Nanobody design against a Euryhalocaulis flavin reductase family protein

Target, a flavin reductase family protein from Euryhalocaulis (possibly one domain of it): MDFTDRDYRDALARYTTGVTVVTAAGEDGGGAGITVNSFSSISLDPPLVSWSLGRDSKRFELFGKADNFAVNVLAHEQEVLAKTMAETTSLDSAAPWEPAKNGAPWILGAVTRLACETYKRVEAGDHVIIIGQVVDYDHRDKPALTYYRSNYGRAESH

Starting nanobody, numbered sequentially along the chain: QVQLQESGGGLVQAGGSLRLSCAASGSISRIFTMGWYRQAPGKQRELVAAINSDGITEYANSVKGRFTISRDNAANTVYLQMNSLKPEDTAVYYCNVFAQTRGGKYITYWGQGTQVTVSS

Modelled complex:
């Protein structure tokens, strides 16, 4: 039951991830974002992806209820953006962005950008898994930002 | 209802400099992002540089260190200083503005395009 110590978190942190910023339009039309490393692909048909949202996040109401959102896979040079959106909500003060076809913010410079409609929400302990159906996407050749043992890094292929 | 006025293109020798400008006018409530894209013949349009209202920038890797984007919020004008120009910078450069109109709509505006030609 009690996995609250640092050792359990250290064990999980050894699984290297990419870094994403999940974005949505705010009530005023401005951009909102939240940094996550829990992004995963699920299905090709239909094209589904997932990420996990903490129930006690201050951003839970915005992202938990969003019907449209975007996933922005960060480039290695976007480490400052990753840190900023881990702590704050406003994308408008953090990065230039443009609307995707679904109206959600697409961050300029990201490696991959996915426009999503929320497909399903699954309660999972202290998180909700948000599943999105991808309705539009783009990508570009850049090294991705990685996260390993609480450190940011750069993905390279052989 | 929003108009973009582009200027600053032309023909320049390799190693030279050009400065592009783009002024947005009309029924604008708020501008989120201003910037430039470029398109060379037979290629897809690509981002060159962008800047938000707080001055946070993004650059294509191919132009970092040579190009500088800046913005005058009072004049709704964005500038691209292009230094150390190379023949591969030859393209049509399009101003791009993402804005909210006074009618409350969120619209992306594109300029007509400005030819930049860099001779070797």
């Amino acid at each position: 039951m009690d996995f609250t110590d640092r050792d359990y978190r250290d064990a999980l942190a050894r699984y290297t991830t990419g870094v994403t910023v999940v974005t949505a339009a705010g009530e005023d039309g401005g951009g909102a974002g939240i940094t996550v490393n829990s992004f995963s692909s699920i299905s090709l048909d239909p094209p589904l992806v997932s990420w996990s949202l903490g129930r006690d996040s201050k951003r839970f109401e915005l992202f938990g209820k969003a019907d449209n959102f975007a996933v922005n896979v960060l480039a290695h040079e976007q480490e400052v953006l990753a840190k900023t959106m881990a702590e704050t909500t406003s994308l408008d003060s953090a990065a230039p962005w443009e609307p995707a076809k679904n109206g959600a913010p697409w961050i300029l410079g990201a490696v991959t950008r996915l426009a999503c409609e929320t497909y399903k929400r699954v309660e999972a302990g202290d998180h909700v898994i948000i599943i999105g159906q991808v309705v539009d996407y783009d990508h570009r050749d850049k090294p991705a930002l990685t996260y390993y043992r609480s450190n940011y890094g750069r993905a390279e292929s052989h | 209802q929003v108009q973009l006025q582009e200027s600053g293109g032309g023909l320049v020798q390799a190693g030279g400099s050009l400065r592009l400008s783009c002024a947005a006018s009309g029924s604008i409530s708020r501008i989120f992002t201003m910037g430039w894209y470029r398109q060379a013949p037979g290629k897809q349009r690509e981002l060159v540089a962008a800047i938000n209202s707080d001055g946070i920038t993004e650059y294509a890797n191919s132009v970092k260190g040579r190009f500088t984007i800046s913005r005058d919020n009072a004049a709704n004008t964005v500038y691209l200083q292009m230094n150390s120009l190379k023949p591969e910078d030859t393209a049509v450069y399009y101003c791009n503005v993402f804005a909210q109109t006074r009618g409350g709509k969120y619209i992306t505006y594109w300029g007509q395009g400005t030819q930049v030609t860099v001779s070797s």

All structures and binding outcomes here are computational predictions, and none has been measured.

Round 1. F32Y+T33H ranks far worse than the starting design. In that design, these CDR1 neighbors both engage target W97: F32 lies against it and T33 hydrogen-bonds to its backbone. The variant cannot be placed reliably on the target. Histidine may be too large for so close an approach to the main chain, though the new hydroxyl at 32 could also contribute.

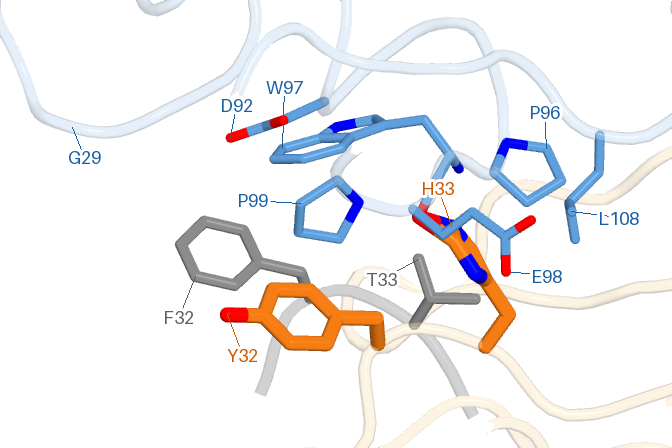
Binder substitutions F32Y+T33H near target D92, P96, W97 and E98, with old side chains gray, new ones orange and target residues blue. The close-ups each come from a single predicted structure, whose polar contacts are dashed; some don't hold up in repeat predictions, and the text doesn't count them.

Round 2. R30K+N52M is far inferior by the score, with no dependable binding geometry. R30 in CDR1 forms a salt bridge with target D92, while N52 in CDR2 hydrogen-bonds to the D92 backbone and rests on target A95 and P96. Lysine keeps the charge, but methionine gives up the amide, making it a plausible culprit.

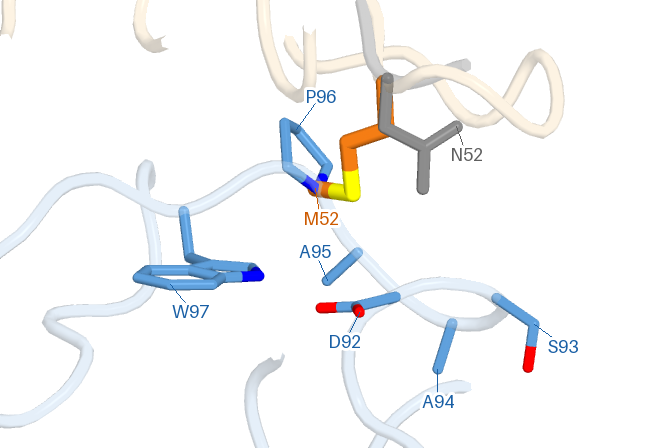
Binder N52M, overlaid on the earlier design's pose, beside target D92 through W97.

Round 3. F32Y+T33F also ranks far worse and leaves the pose uncertain. Phenylalanine has no side-chain donor or acceptor to offer the backbone of target W97, and it needs much more room than threonine. Since F32Y is present again, the two CDR1 positions still cannot be judged separately.

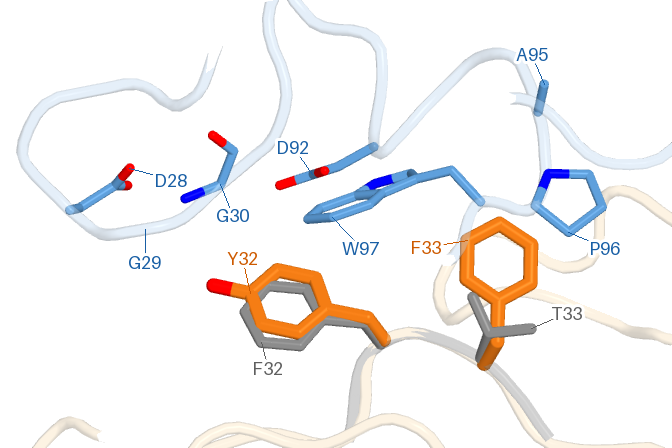
Binder F32Y+T33F, overlaid on the earlier design's pose, near target G29, D92, P96 and W97.

Round 4. T33I+T57I ranks far worse, again without a trustworthy pose. Isoleucine retains threonine's beta branch but lacks its hydroxyl. Because T57 in CDR2 only grazes target P96, I would suspect position 33, where even a modestly larger, nonpolar side chain may upset the hydrogen bond to target W97.

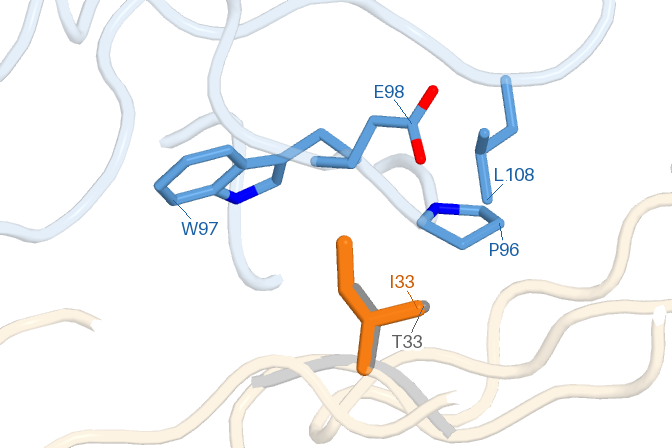
Binder T33I, overlaid on the earlier design's pose, near target P96, W97, E98 and L108.

Round 5. D54K+F98Y is superior by the score and becomes the running best. In CDR2, D54 sits against target S93, whereas K54 just brushes S93 and D92. In CDR3, Y98 keeps the phenylalanine's packing on target W97 and P99. Removing a negative charge near the acidic D92 may be what helps. Elsewhere, binder R30 gains a salt bridge with target D28, and binder L47 and I56 pick up target L108 and S93, respectively. Binder F32 loses target W97, and binder N52 loses its packing on target A95.

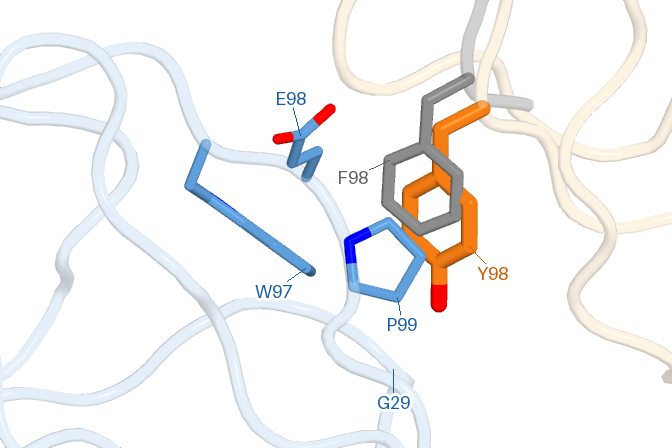
Binder F98Y beside target G29, W97, E98 and P99.

Round 6. K54N+Y98N ranks better still, and both substitutions are carried forward. N54 turns the lysine's marginal contact into a hydrogen bond with the backbone of target D92, a job well suited to a short, neutral amide. The smaller N98 meets target E98 and P99 instead of W97 and P99, and binder F32 returns to W97. Binder R30 exchanges its salt bridge with target D28 for a hydrogen bond to that residue's backbone, while binder Y106 loses its own bond there. Either substitution could account for the gain.

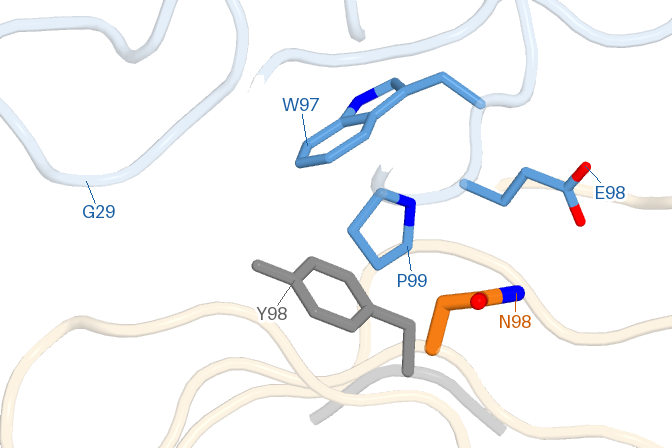
Binder Y98N with target G29, W97, E98 and P99.

Round 7. F32N+N98V ranks better and takes over as the running best. F32 offers only packing, on target W97 and P99, whereas N32 stays on W97 and adds a hydrogen bond to target D92. V98 keeps the contacts with target E98 and P99, and its compact, nonpolar side chain probably suits the proline ring. Some peripheral contacts go, including the bond from binder R30 to target D28, but the pair together evidently outweighs them.

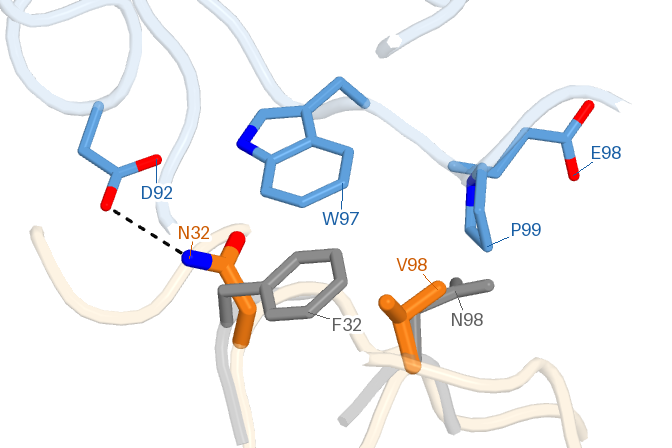
Binder F32N+N98V with target D92, W97, E98 and P99.

Round 8. R30Y+N52Y is far inferior to the running best, and no convincing complex emerges. By now R30 only skims target D28, while N52 hydrogen-bonds to the backbones of both target D92 and A95 and lies on P96. The likelier problem is therefore at 52, where a long aromatic side chain would struggle to fit in place of the amide.

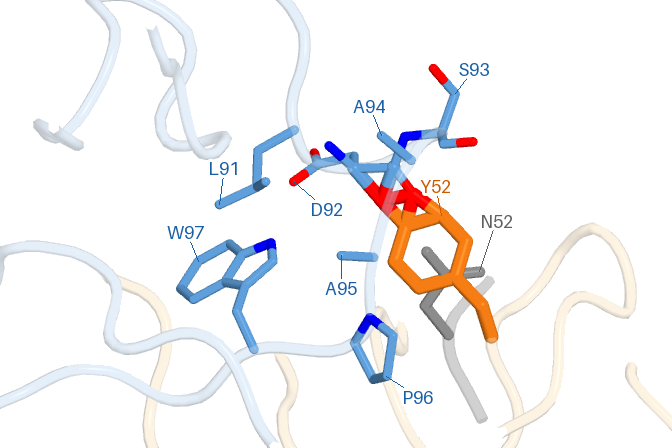
Binder N52Y among target L91 through W97.

Round 9. A50F+N52I ranks about level with the running best, which stays in place. F50 in CDR2 keeps the alanine's contact with target P96 and extends to L108. I52 gives up both backbone hydrogen bonds and packs on target S93, A95 and P96. Binder N32 gains a hydrogen bond to target W97, and binder N54 shifts its bond from the target's D92 backbone to that of S93. The amide at 52 is thus replaceable in this setting, perhaps because these new contacts compensate.

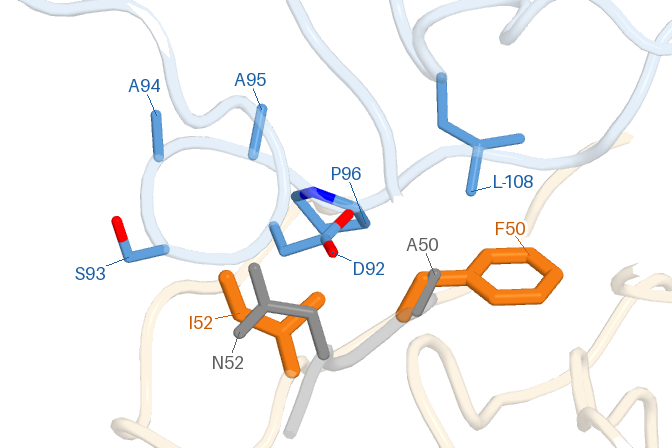
Binder A50F+N52I against target D92 through P96 and L108.

Round 10. N32L+E58Q ranks worse. Leucine still lies on target W97 but cannot hydrogen-bond to D92. In CDR2, E58 forms a salt bridge with target K142 and touches P96, L108 and G109, whereas neutral Q58 retains only P96. The hydrogen bond from framework Y37 to target E98 disappears too. Each substitution removes a polar interaction, so both may share in the decline.

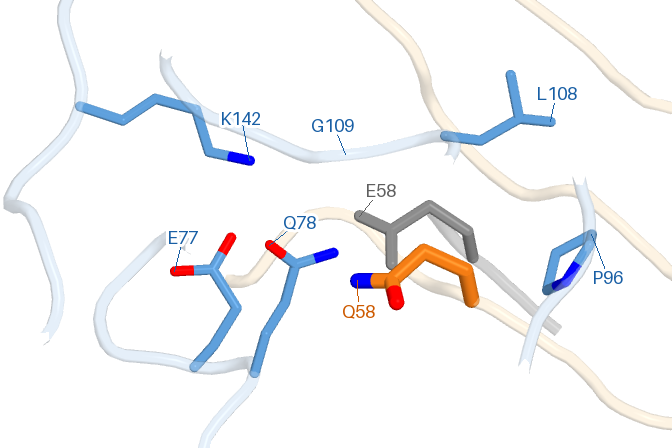
Binder E58Q near target P96, L108, G109 and K142.

Round 11. E58A+V98F is far inferior by the score. Alanine keeps only the contact with target P96, again sacrificing the K142 salt bridge and the packing on L108 and G109. F98 sits on target W97 and P99 rather than E98 and P99, and binder Y106 loses its hold on W97. Two declines with a neutral residue at 58 suggest that the carboxylate matters, although neither round changes it alone.

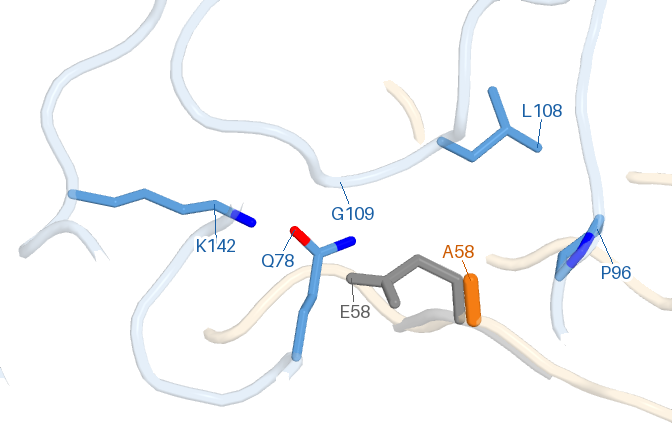
Binder E58A near target P96, L108, G109 and K142.

Round 12. V98F+Y106Q ranks worse. In CDR3, Q106 replaces the tyrosine's packing on target G29 and W97 with a hydrogen bond to the G29 backbone. F98 again occupies W97, while binder N32 loses both that contact and its hydrogen bond to target D92. In rounds 5, 11 and 12 alike, a ring at 98 coincides with another binder residue leaving W97, which hints at competition for space.

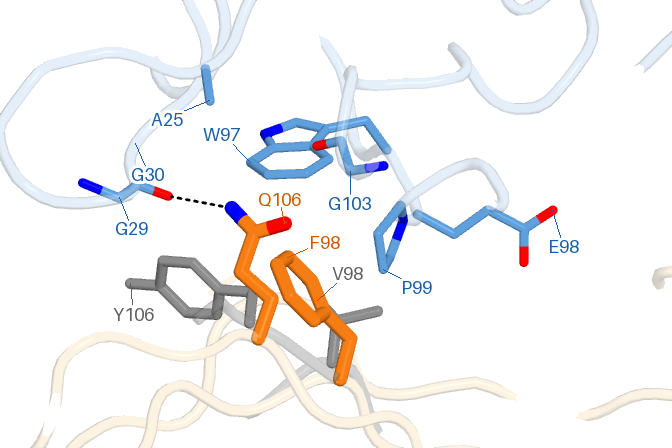
Binder V98F+Y106Q near target G29, W97, E98 and P99.

Round 13. N96Y+Y106F is essentially unchanged by the score and is not carried forward. N96 in CDR3 is at the fringe of target E98, and Y96 makes only glancing contact with E98 and L108. F106 preserves the packing on target G29 and W97, so the ring seems to do the work at 106, with the hydroxyl dispensable.

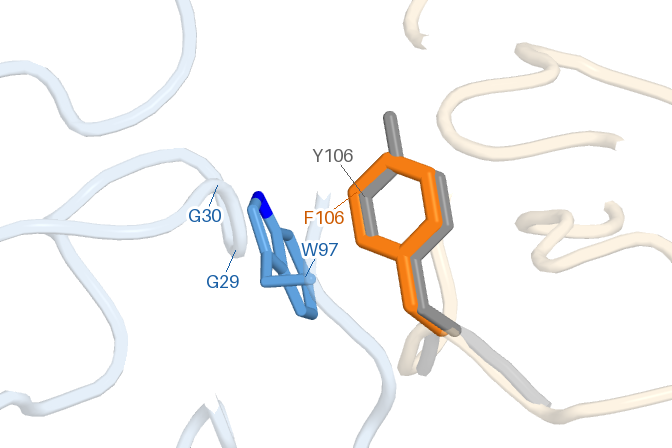
Binder Y106F against target G29, G30 and W97.

Round 14. T33Y+N54Y ranks far worse. Y33 spreads over target P96, W97, E98 and L108, and Y54 covers target D92 and S93, but each loses its hydrogen bond to the target backbone. The bonds from binder N32 to target D92 and from binder N52 to target A95 also go, although binder R30 recovers its salt bridge with D92. Broader packing apparently does not repay the loss of these close polar contacts.

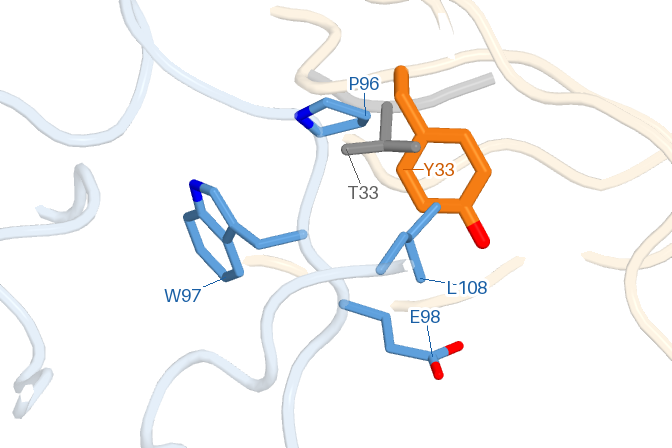
Binder T33Y against target P96, W97, E98 and L108.

Round 15. N54D+Q100D is far inferior by the score, and the binder has no well-defined placement. N54 and Q100, the latter in CDR3, hydrogen-bond to the backbones of target D92 and D28, respectively. Each substitution swaps an amide for a carboxylate beside a target aspartate, so repulsion and lost donors are likely causes. The starting design does bind with D54 in the prediction, so that residue alone need not abolish the pose.

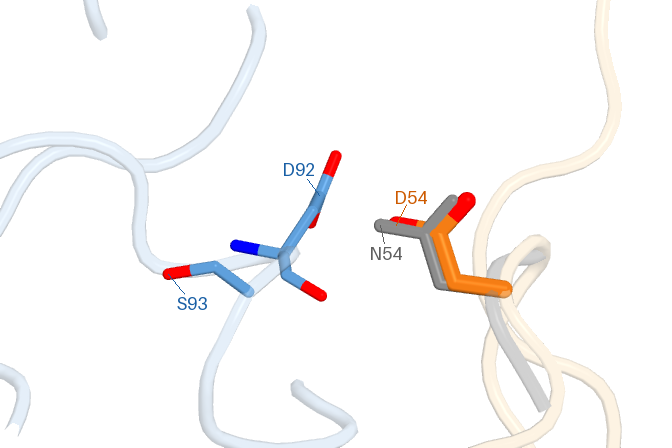
Binder N54D, overlaid on the earlier design's pose, beside target D92 and S93.

Round 16. N52D+T108V ranks far worse. D52 still touches target A95 and P96 but loses the hydrogen bonds to the D92 and A95 backbones. In CDR3, T108 is only just in reach of target E98 and P99, and V108 settles on P99, which looks benign. The aspartate is the likelier cause: it cannot donate to backbone carbonyls and, unlike isoleucine in round 9, brings a negative charge near target D92.

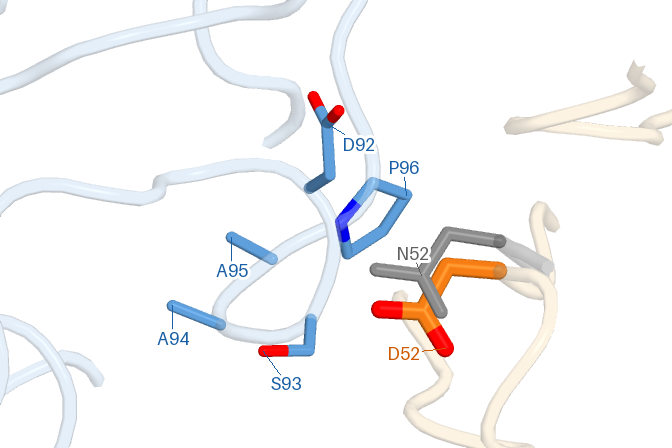
Binder N52D beside target D92 through P96.

The best design overall comes from round 7. It differs from the start by F32N+D54N+F98V, ranks far better, and has a confidently predicted interface.

Final nanobody: QVQLQESGGGLVQAGGSLRLSCAASGSISRINTMGWYRQAPGKQRELVAAINSNGITEYANSVKGRFTISRDNAANTVYLQMNSLKPEDTAVYYCNVVAQTRGGKYITYWGQGTQVTVSS

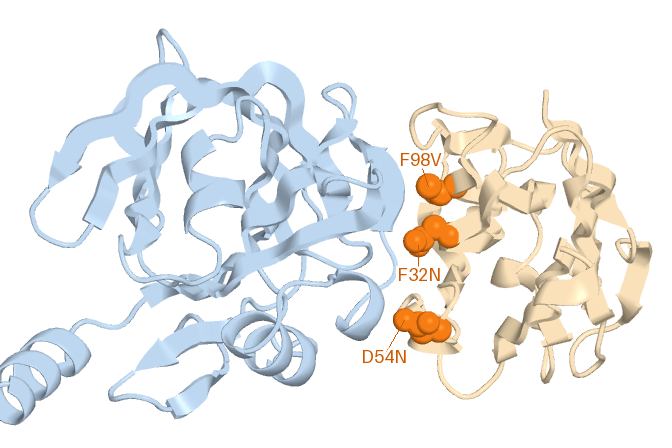
The final complex, with the target pale blue, the binder pale orange and side chains that differ from the start shown as orange spheres.

The predictions favor a binder that follows the target's D92 to P99 segment with compact side chains. Around the helical D92 to A94 and the adjoining loop, they favor neutral amides at binder positions 32, 52 and 54, with I56 packed on target S93 and A94. Isoleucine at 52 is an even trade when accompanied by F50. Along the target's W97 to P99 strand, the preferred arrangement is binder T33 bonded to the backbone, Y37 bonded to E98, a small residue such as valine at 98, and an aromatic ring at 106 against target G29 and W97. On the flanks, binder E58 pairs with target K142, Q100 bonds to the target D28 backbone, and framework L47 and N61 meet target L108 and E77, respectively.

Because the substitutions come in pairs, these preferences are inferences. The predictions argue against enlarging binder position 33, putting methionine or tyrosine at 52, restoring a ring at 98, neutralizing E58, and placing carboxylates at 52, 54 or 100, next to the target's own aspartates.